The target is a deazaflavin-dependent oxidoreductase of the nitroreductase family, from Chloroflexota. Its binding site spans a set of strands and the loops and helices around them, mixing hydrophobic surface with polar and positively charged groups.

Target sequence: MWYNPIIALILRSPLHGMLSSGIMVVTYIGRKSGRTISVPVSYVRDDEDGNVLWTTSLRKRTWWRNLRGEALVTLRLRGKNRPARAEALEDEDEVADALYYYLTLTPSFAKHFDVALDEEGEPVEEDLVRAAQKRVVVRFNLQ

The starting design is a three-helix minibinder of 89 residues: EKEEKRKKFRELYKRFIAALAELFKKKRRISADTIMDKLFKMLEEFQDITEDEDSVDEEEFIEFADIIAELYDFFKKILKERERRKRRR

In silico complex, binder last:
Amino acid sequence: MWYNPIIALILRSPLHGMLSSGIMVVTYIGRKSGRTISVPVSYVRDDEDGNVLWTTSLRKRTWWRNLRGEALVTLRLRGKNRPARAEALEDEDEVADALYYYLTLTPSFAKHFDVALDEEGEPVEEDLVRAAQKRVVVRFNLQ
Amino acid sequence: EKEEKRKKFRELYKRFIAALAELFKKKRRISADTIMDKLFKMLEEFQDITEDEDSVDEEEFIEFADIIAELYDFFKKILKERERRKRRR
Repeated sequence: MWYNPIIALILRSPLHGMLSSGIMVVTYIGRKSGRTISVPVSYVRDDEDGNVLWTTSLRKRTWWRNLRGEALVTLRLRGKNRPARAEALEDEDEVADALYYYLTLTPSFAKHFDVALDEEGEPVEEDLVRAAQKRVVVRFNLQ
Repeated sequence: EKEEKRKKFRELYKRFIAALAELFKKKRRISADTIMDKLFKMLEEFQDITEDEDSVDEEEFIEFADIIAELYDFFKKILKERERRKRRR
């Protein structure tokens, strides 16, 4: 068993309640192979509907394509498996809106999307439009 | 295939921990942006490893994901405090 001071500190921390953002694992059935596939993703939780989670991916990646037209998935959230329906959103306007929301809750990720923040910390609109050309979003609805 | 993916995950994890350790060793004041950059890159490499249709050992994979999630939460708090300090300048 390996040990690292940072990991030891994190493992000793008390569990936090529901956070608006985090990292989870999405498990789905690959449409090509029929096999179970797991992928780790960052997410934000919708603040108006606590059963809705959002994530994003580069369009060039293949995993999200298995979620076109809705798919049943299992989400590993804070150590618990939760069933959910997943839907990939590819429309650039819908993606830009979702990325705006995503970055208001996780501004530190803005540079990874090539999106600048203005002086008030808001994502710059022109950058969001460009990011939406390179990314999709996936919406999850917890069952 | 399964063993190869586990080796890739372990190597990725070792590289990430080593990078963090070097940052703590060399710099007394670590930028939260630097940590978040490394976390994001690690997440992308995990996604690259899982791009084919073979699954990895779910138990070990989830353990790594849980550790990453805890690190994300920890450094998110650091970034939130940094934003408060910016407003007071």

All mutations are in the binder, and each trial is built on and compared with the running best. The structures and the direction of every binding change come from computation, with no measurement to confirm them.

## Trial 1: Y13F, F24H and E53D

Together, Y13F, F24H and E53D leave predicted binding about the same. In binder helix 1, Phe13 keeps the tyrosine's contact with target Trp2 and adds Tyr3, while His24 gives up target Ile6. In the loop between binder helices 2 and 3, Glu53 lies against target Lys32 and Ile37 and hydrogen-bonds to the Ser33 backbone, whereas the shorter aspartate only grazes Ile37. Gains and losses may cancel, and the starting design remains the running best.

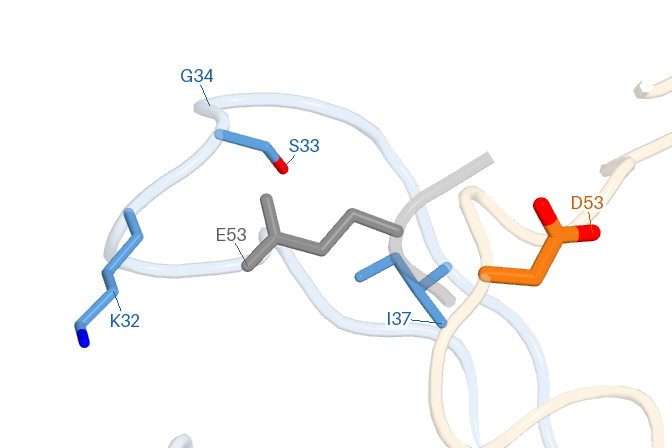
E53D beside target Lys32, Ser33 and Ile37, with the old side chain in gray, the new one in orange and target residues in blue. These views use one predicted model apiece and draw its polar contacts as dashes; the text goes by what most predictions agree on, which may be fewer bonds.

## Trial 2: F40M

F40M is computed to be roughly neutral and is not kept. Phe40, in binder helix 2, sits among the rings of target Phe109, His112 and Phe113. Methionine retains Phe109 and His112 and exchanges Phe113 for Ser42, which suggests that a flexible hydrophobic side chain can stand in for the ring.

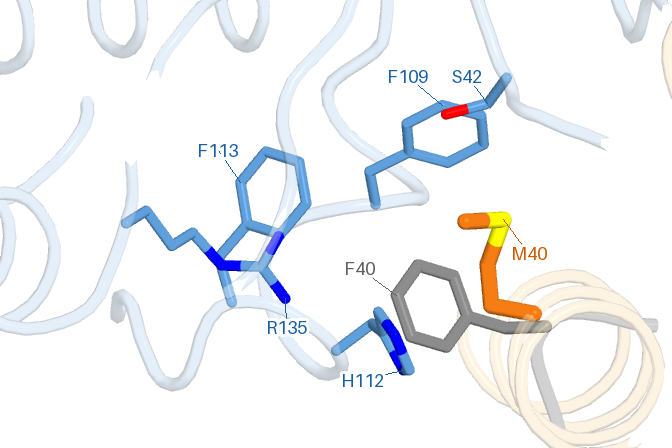
F40M among target Ser42, Phe109, His112 and Phe113.

## Trial 3: L43V

With L43V, predicted binding is stronger. Leu43 of binder helix 2 rests on target strand residues Pro40, Val41 and Ser42; valine keeps Pro40 and Val41 and meets Ile23 in place of Ser42. Nearby, binder Glu44 gains a salt bridge to target Arg61. The smaller hydrophobic side chain may let the helix settle more snugly against the strands. L43V joins the running best.

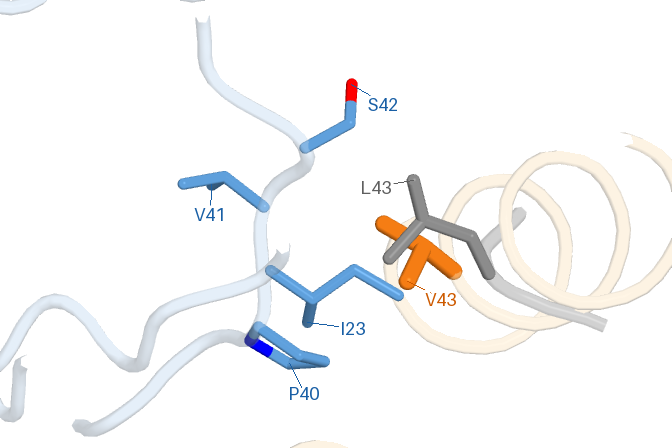
L43V with target Ile23, Pro40, Val41 and Ser42.

## Trial 4: E58Q

E58Q makes little difference to predicted binding. Glu58, in binder helix 3, has no lasting partner on the target, while the neutral glutamine hydrogen-bonds to target Ser38. A new hydrogen bond may only repay the cost of taking its partners out of water, and the mutation is left behind.

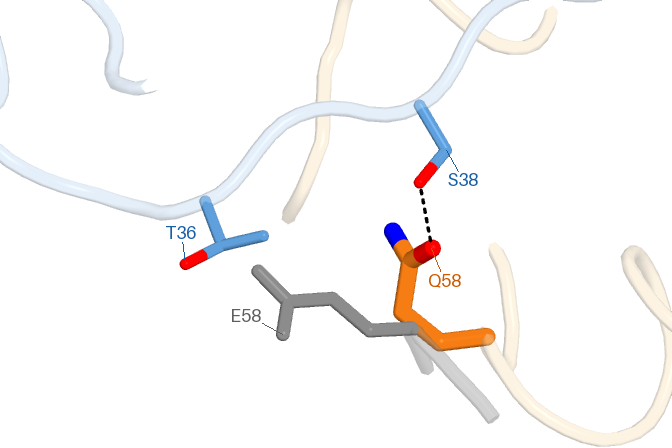
E58Q near target Thr36 and Ser38, with the old binder overlaid on the new pose.

## Trial 5: E51D, F61V and I62V

The combination of E51D, F61V and I62V is computed to be highly favorable. In binder helix 3, Phe61 touches only target Ser38, whereas Val61 reaches Val25, Ser38 and Val39. Binder position 62 moves from brushing target Ser38 to resting against Arg76. In the binder loop, the backbone hydrogen bond of position 51 switches from target Thr62 to Tyr28, which also bonds to the backbone of binder Asp52.

Smaller side chains plausibly allow a closer fit of helix and loop, though their separate contributions are unknown. All three mutations are carried forward.

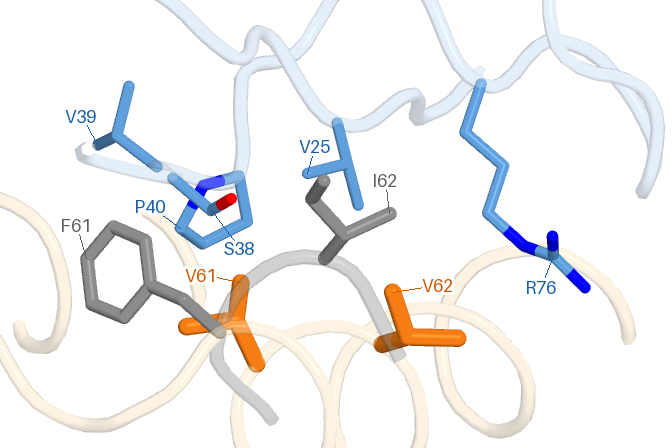
F61V and I62V with target Val25, Ser38, Val39 and Arg76, the old binder superimposed on the new pose.

## Trial 6: D48E

Predicted binding is much weaker with D48E. Asp48, in binder helix 2, forms a salt bridge with target Arg61. Glutamate still touches that arginine but loses the bridge, and binder Glu44 and Gln47 lose their polar links to it too. The charge is unchanged, so the extra methylene probably upsets the geometry of this network. Asp48 stays.

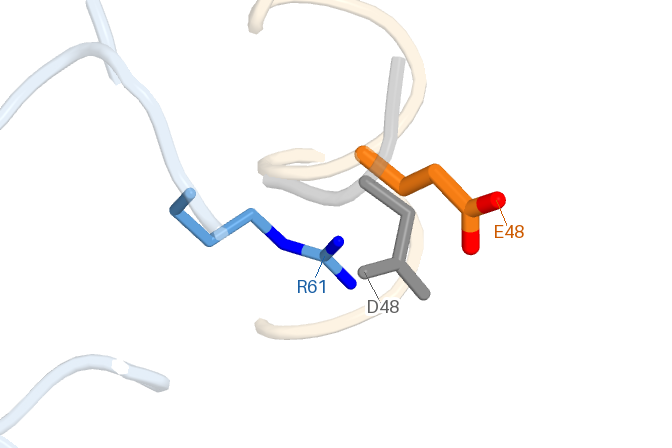
D48E next to target Arg61.

## Trial 7: F74R

F74R is computed to be unfavorable. Phe74 of binder helix 3 makes a hydrophobic contact with target Ile10, which arginine exchanges for a hydrogen bond to Ser13. The binder loop also loses its backbone bonds to target Tyr28 and Thr62. The new polar contact seems not to make up for these losses, and the running best keeps Phe74.

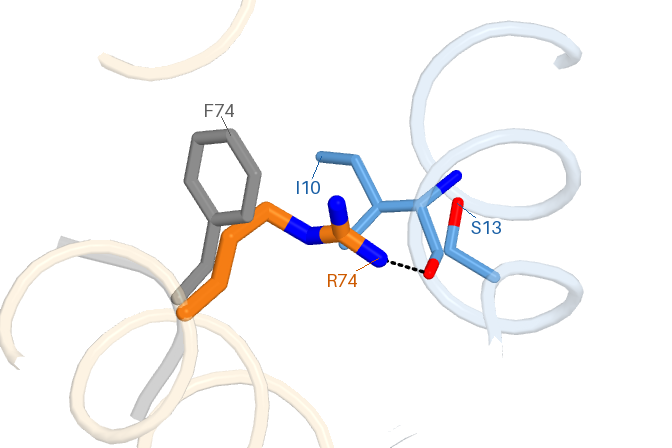
F74R with target Ile10 and Ser13.

## Trial 8: E53K

Reversing a charge with E53K weakens predicted binding. In the running best, binder Glu53 now nestles against target Gly30, Lys32 and Ser33, hydrogen-bonding to the backbone from Arg31 to Ser33 and to the side chains of Ser33 and Asn66. Lysine merely skims target Arg35. A carboxylate can accept hydrogen bonds from backbone amides and suits these positive surroundings; lysine offers neither advantage, a likely reason for the result. The mutation is dropped.

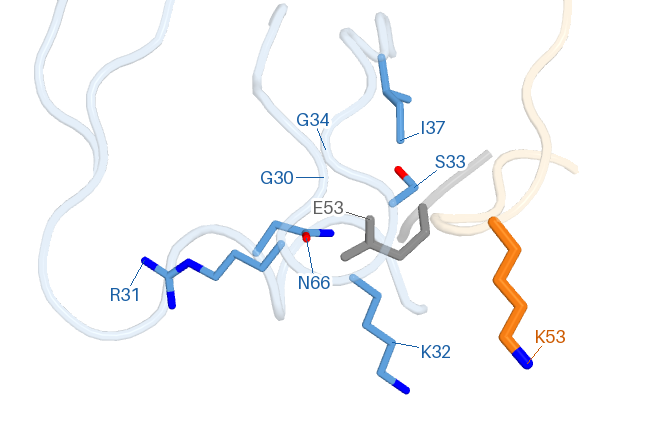
E53K beside the target segment from Gly30 to Gly34, with Ile37 and Asn66.

## Trial 9: D37V, F40Q and E53H

When D37V, F40Q and E53H are made together, predicted binding is far weaker. In binder helix 2, Asp37 has a salt bridge to target Lys111 and a hydrogen bond to His112, which valine trades for contact with Phe109. Binder Gln40 keeps the phenylalanine's neighbors and hydrogen-bonds to target Ser42, but puts a polar amide against aromatic rings. Binder His53 touches target Ser33 without the glutamate's hydrogen bonds. Any of these could contribute, and none is kept.

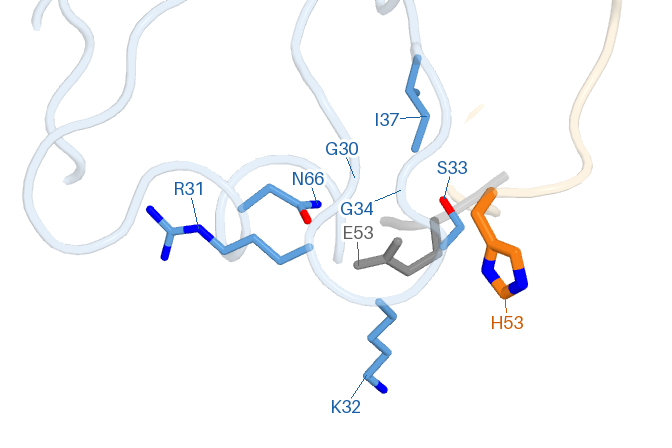
E53H with target Gly30 through Gly34, Ile37 and Asn66.

## Trial 10: F24I

F24I gives weaker predicted binding. In the running best, Phe24 of binder helix 1 has no persistent target contact, while isoleucine meets target Trp2, Tyr3 and Ile6. Elsewhere, binder Glu53 loses its hydrogen bond to target Asn66 and binder Lys76 gains one to target Ser21. The contacts do not clearly explain the outcome, and Phe24 remains.

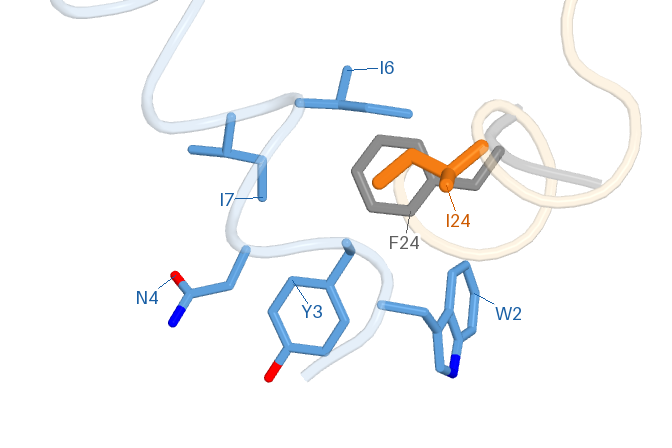
F24I near target Trp2, Tyr3 and Ile6.

## Trial 11: E53D

On its own, E53D is computed to be unfavorable and is set aside. Binder Asp53 touches target Lys32 and bonds through its own backbone to Arg35, but lacks the glutamate's hydrogen bonds to the target loop. Reach therefore appears to matter along with charge. The same mutation belongs to a neutral combination in trial 1, where Glu53 has less to lose and the accompanying mutations may mask a cost.

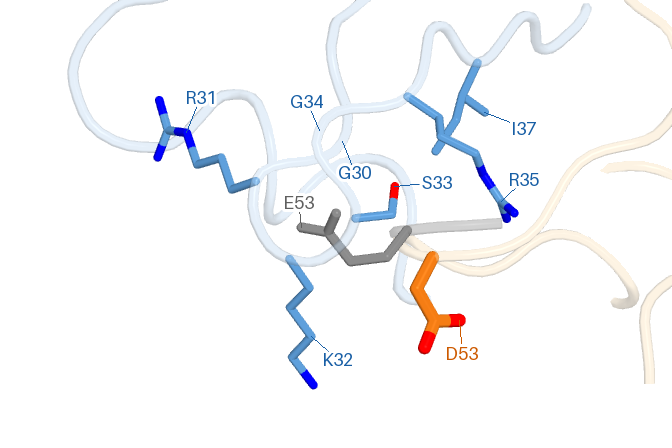
E53D alongside target Gly30 through Arg35 and Ile37.

## Trial 12: Y72V

Predicted binding becomes weaker with Y72V. Tyr72, in binder helix 3, lies across target Ser21, Gly22, Ile23 and Phe109 and hydrogen-bonds to Ser21. Valine maintains no contact with the target, presumably because it is too short to span the gap. The running best retains the tyrosine.

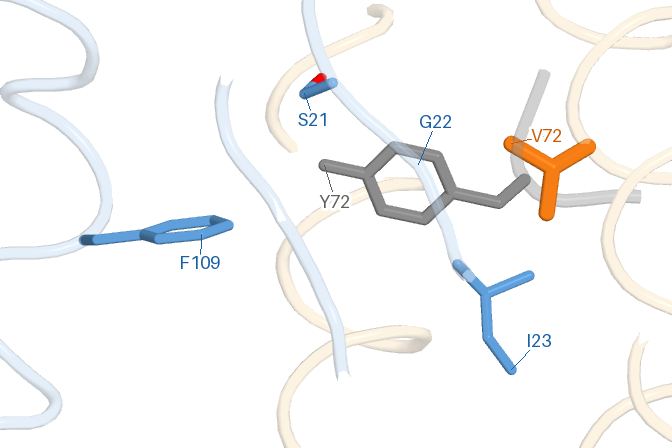
Y72V with target Ser21, Gly22, Ile23 and Phe109.

## Trial 13: V43T

V43T is computed to be strongly unfavorable. Threonine has nearly the shape of valine and touches the same target residues, Ile23, Pro40 and Val41. It replaces a methyl group with a hydroxyl, however, and burying that against a hydrophobic patch is probably costly. The binder loop also loses contacts with target Val39 and Tyr28. Binder Val43 is retained.

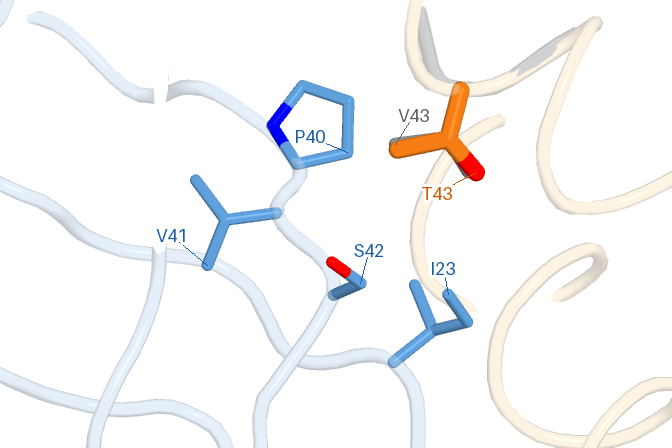
V43T against target Ile23, Pro40, Val41 and Ser42.

## Trial 14: D37S

D37S makes predicted binding stronger. Binder position 37 gives up its salt bridge to target Lys111, but serine hydrogen-bonds to the backbone of target Ser108 and engages His112 through both side chain and backbone. Binder Phe40 also gains contact with target Phe113, and binder Gln47 a hydrogen bond to target Ser57. A small neutral donor may fit this helical patch better than a carboxylate does. D37S enters the running best.

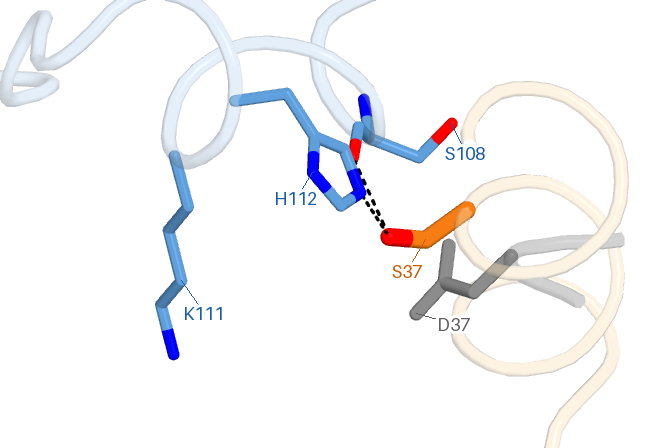
D37S with target Ser108, Lys111 and His112.

## Trial 15: D54P

With D54P, predicted binding is much weaker. Asp54 in the binder loop forms a salt bridge with target Arg35, whereas proline only leans against it. Hydrogen bonds from the binder to target Tyr28, Ser57 and Ser108 are lost as well. Proline both removes the charge and restricts the backbone, and either effect could be responsible. The mutation is discarded.

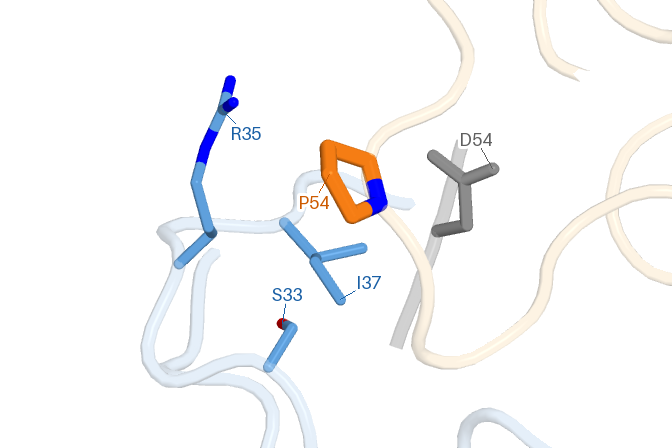
D54P near target Ser33, Arg35 and Ile37.

## Trial 16: K2Q, M36E and A69Q

As a group, K2Q, M36E and A69Q are computed to be very unfavorable. In binder helix 1, Gln2 removes a positive charge near target Arg35 and finds no stable partner. In helix 2, Met36 lightly brushes target Ser108 and Phe109, while glutamate brings a charge against the Phe109 ring. In helix 3, Ala69 sits on target Ile23; the larger glutamine bonds to that residue's backbone and touches Arg78.

The binder shifts on the target, and its Ser37 loses hydrogen bonds. Added bulk or a poorly placed charge could be the cause, but the trial cannot separate them. The running best is unchanged.

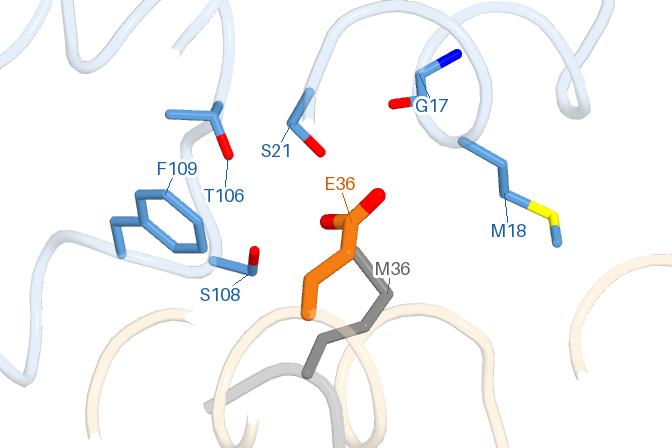
M36E among target Met18, Ser21, Thr106, Ser108 and Phe109.

## Trial 17: Q47N

Q47N leads to weaker predicted binding. Gln47 of binder helix 2 hydrogen-bonds to target Ser57, Arg61 and the Pro40 backbone, and lies against Trp63. Asparagine keeps only the bond to Pro40. The binder changes position, and its Glu44 loses the salt bridge to target Arg61. The same amide on a shorter stem apparently cannot reach all these partners, so Gln47 stays.

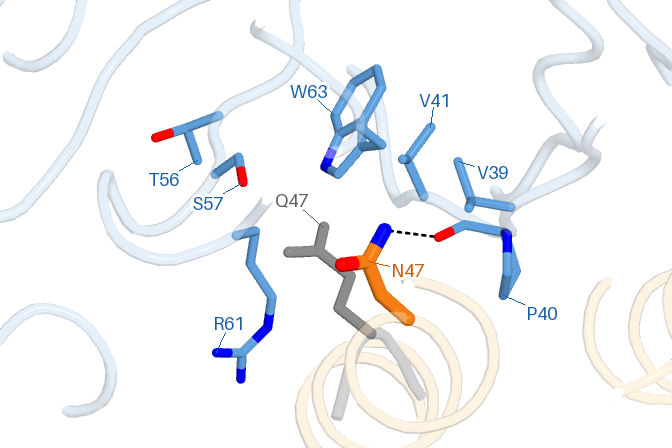
Q47N with target Pro40, Ser57, Arg61 and Trp63.

## The final design and what the target favors

The best design overall carries D37S, L43V, E51D, F61V and I62V. Its predicted binding is much stronger than that of the start, and its interface is modelled with confidence.

Final sequence: EKEEKRKKFRELYKRFIAALAELFKKKRRISADTIMSKLFKMVEEFQDITDDEDSVDEEEVVEFADIIAELYDFFKKILKERERRKRRR

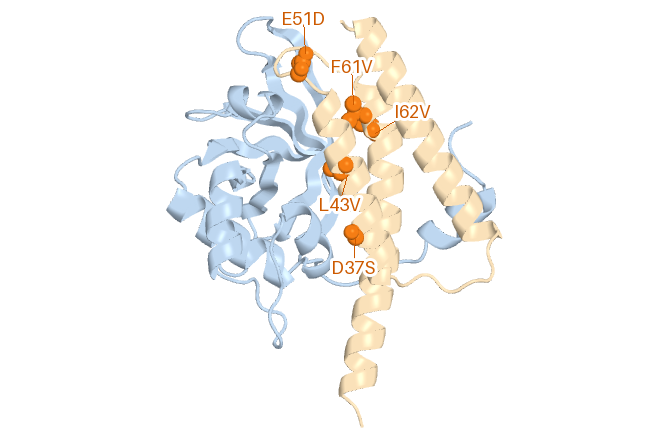
The final complex, with the target in pale blue, the binder in pale orange and side chains that differ from the start as orange spheres.

Against the target's strands, the predictions favor compact hydrophobic side chains. At binder position 43, valine is preferred to both the larger leucine and the polar threonine. Valines at 61 and 62 are favored as part of a set with Asp51. Other binder positions appear to need bulk: Tyr72 reaches target Ser21 and Phe109, position 40 accepts phenylalanine or methionine, and position 74 prefers phenylalanine to arginine.

Around this core, the predictions favor polar side chains of the appropriate length. Binder Ser37 suits target Ser108 and His112, while binder Glu44, Gln47 and Asp48 gather around target Arg61. In the binder loop, Glu53 holds the target backbone from Arg31 to Ser33, Asp54 pairs with target Arg35, and the backbone of Asp51 and Asp52 bonds to target Tyr28.

The predictions argue against lengthening the binder's Asp48, shortening its Gln47 or Glu53, reversing the charge at position 53, placing proline at 54, or setting a hydroxyl against the hydrophobic patch beneath position 43.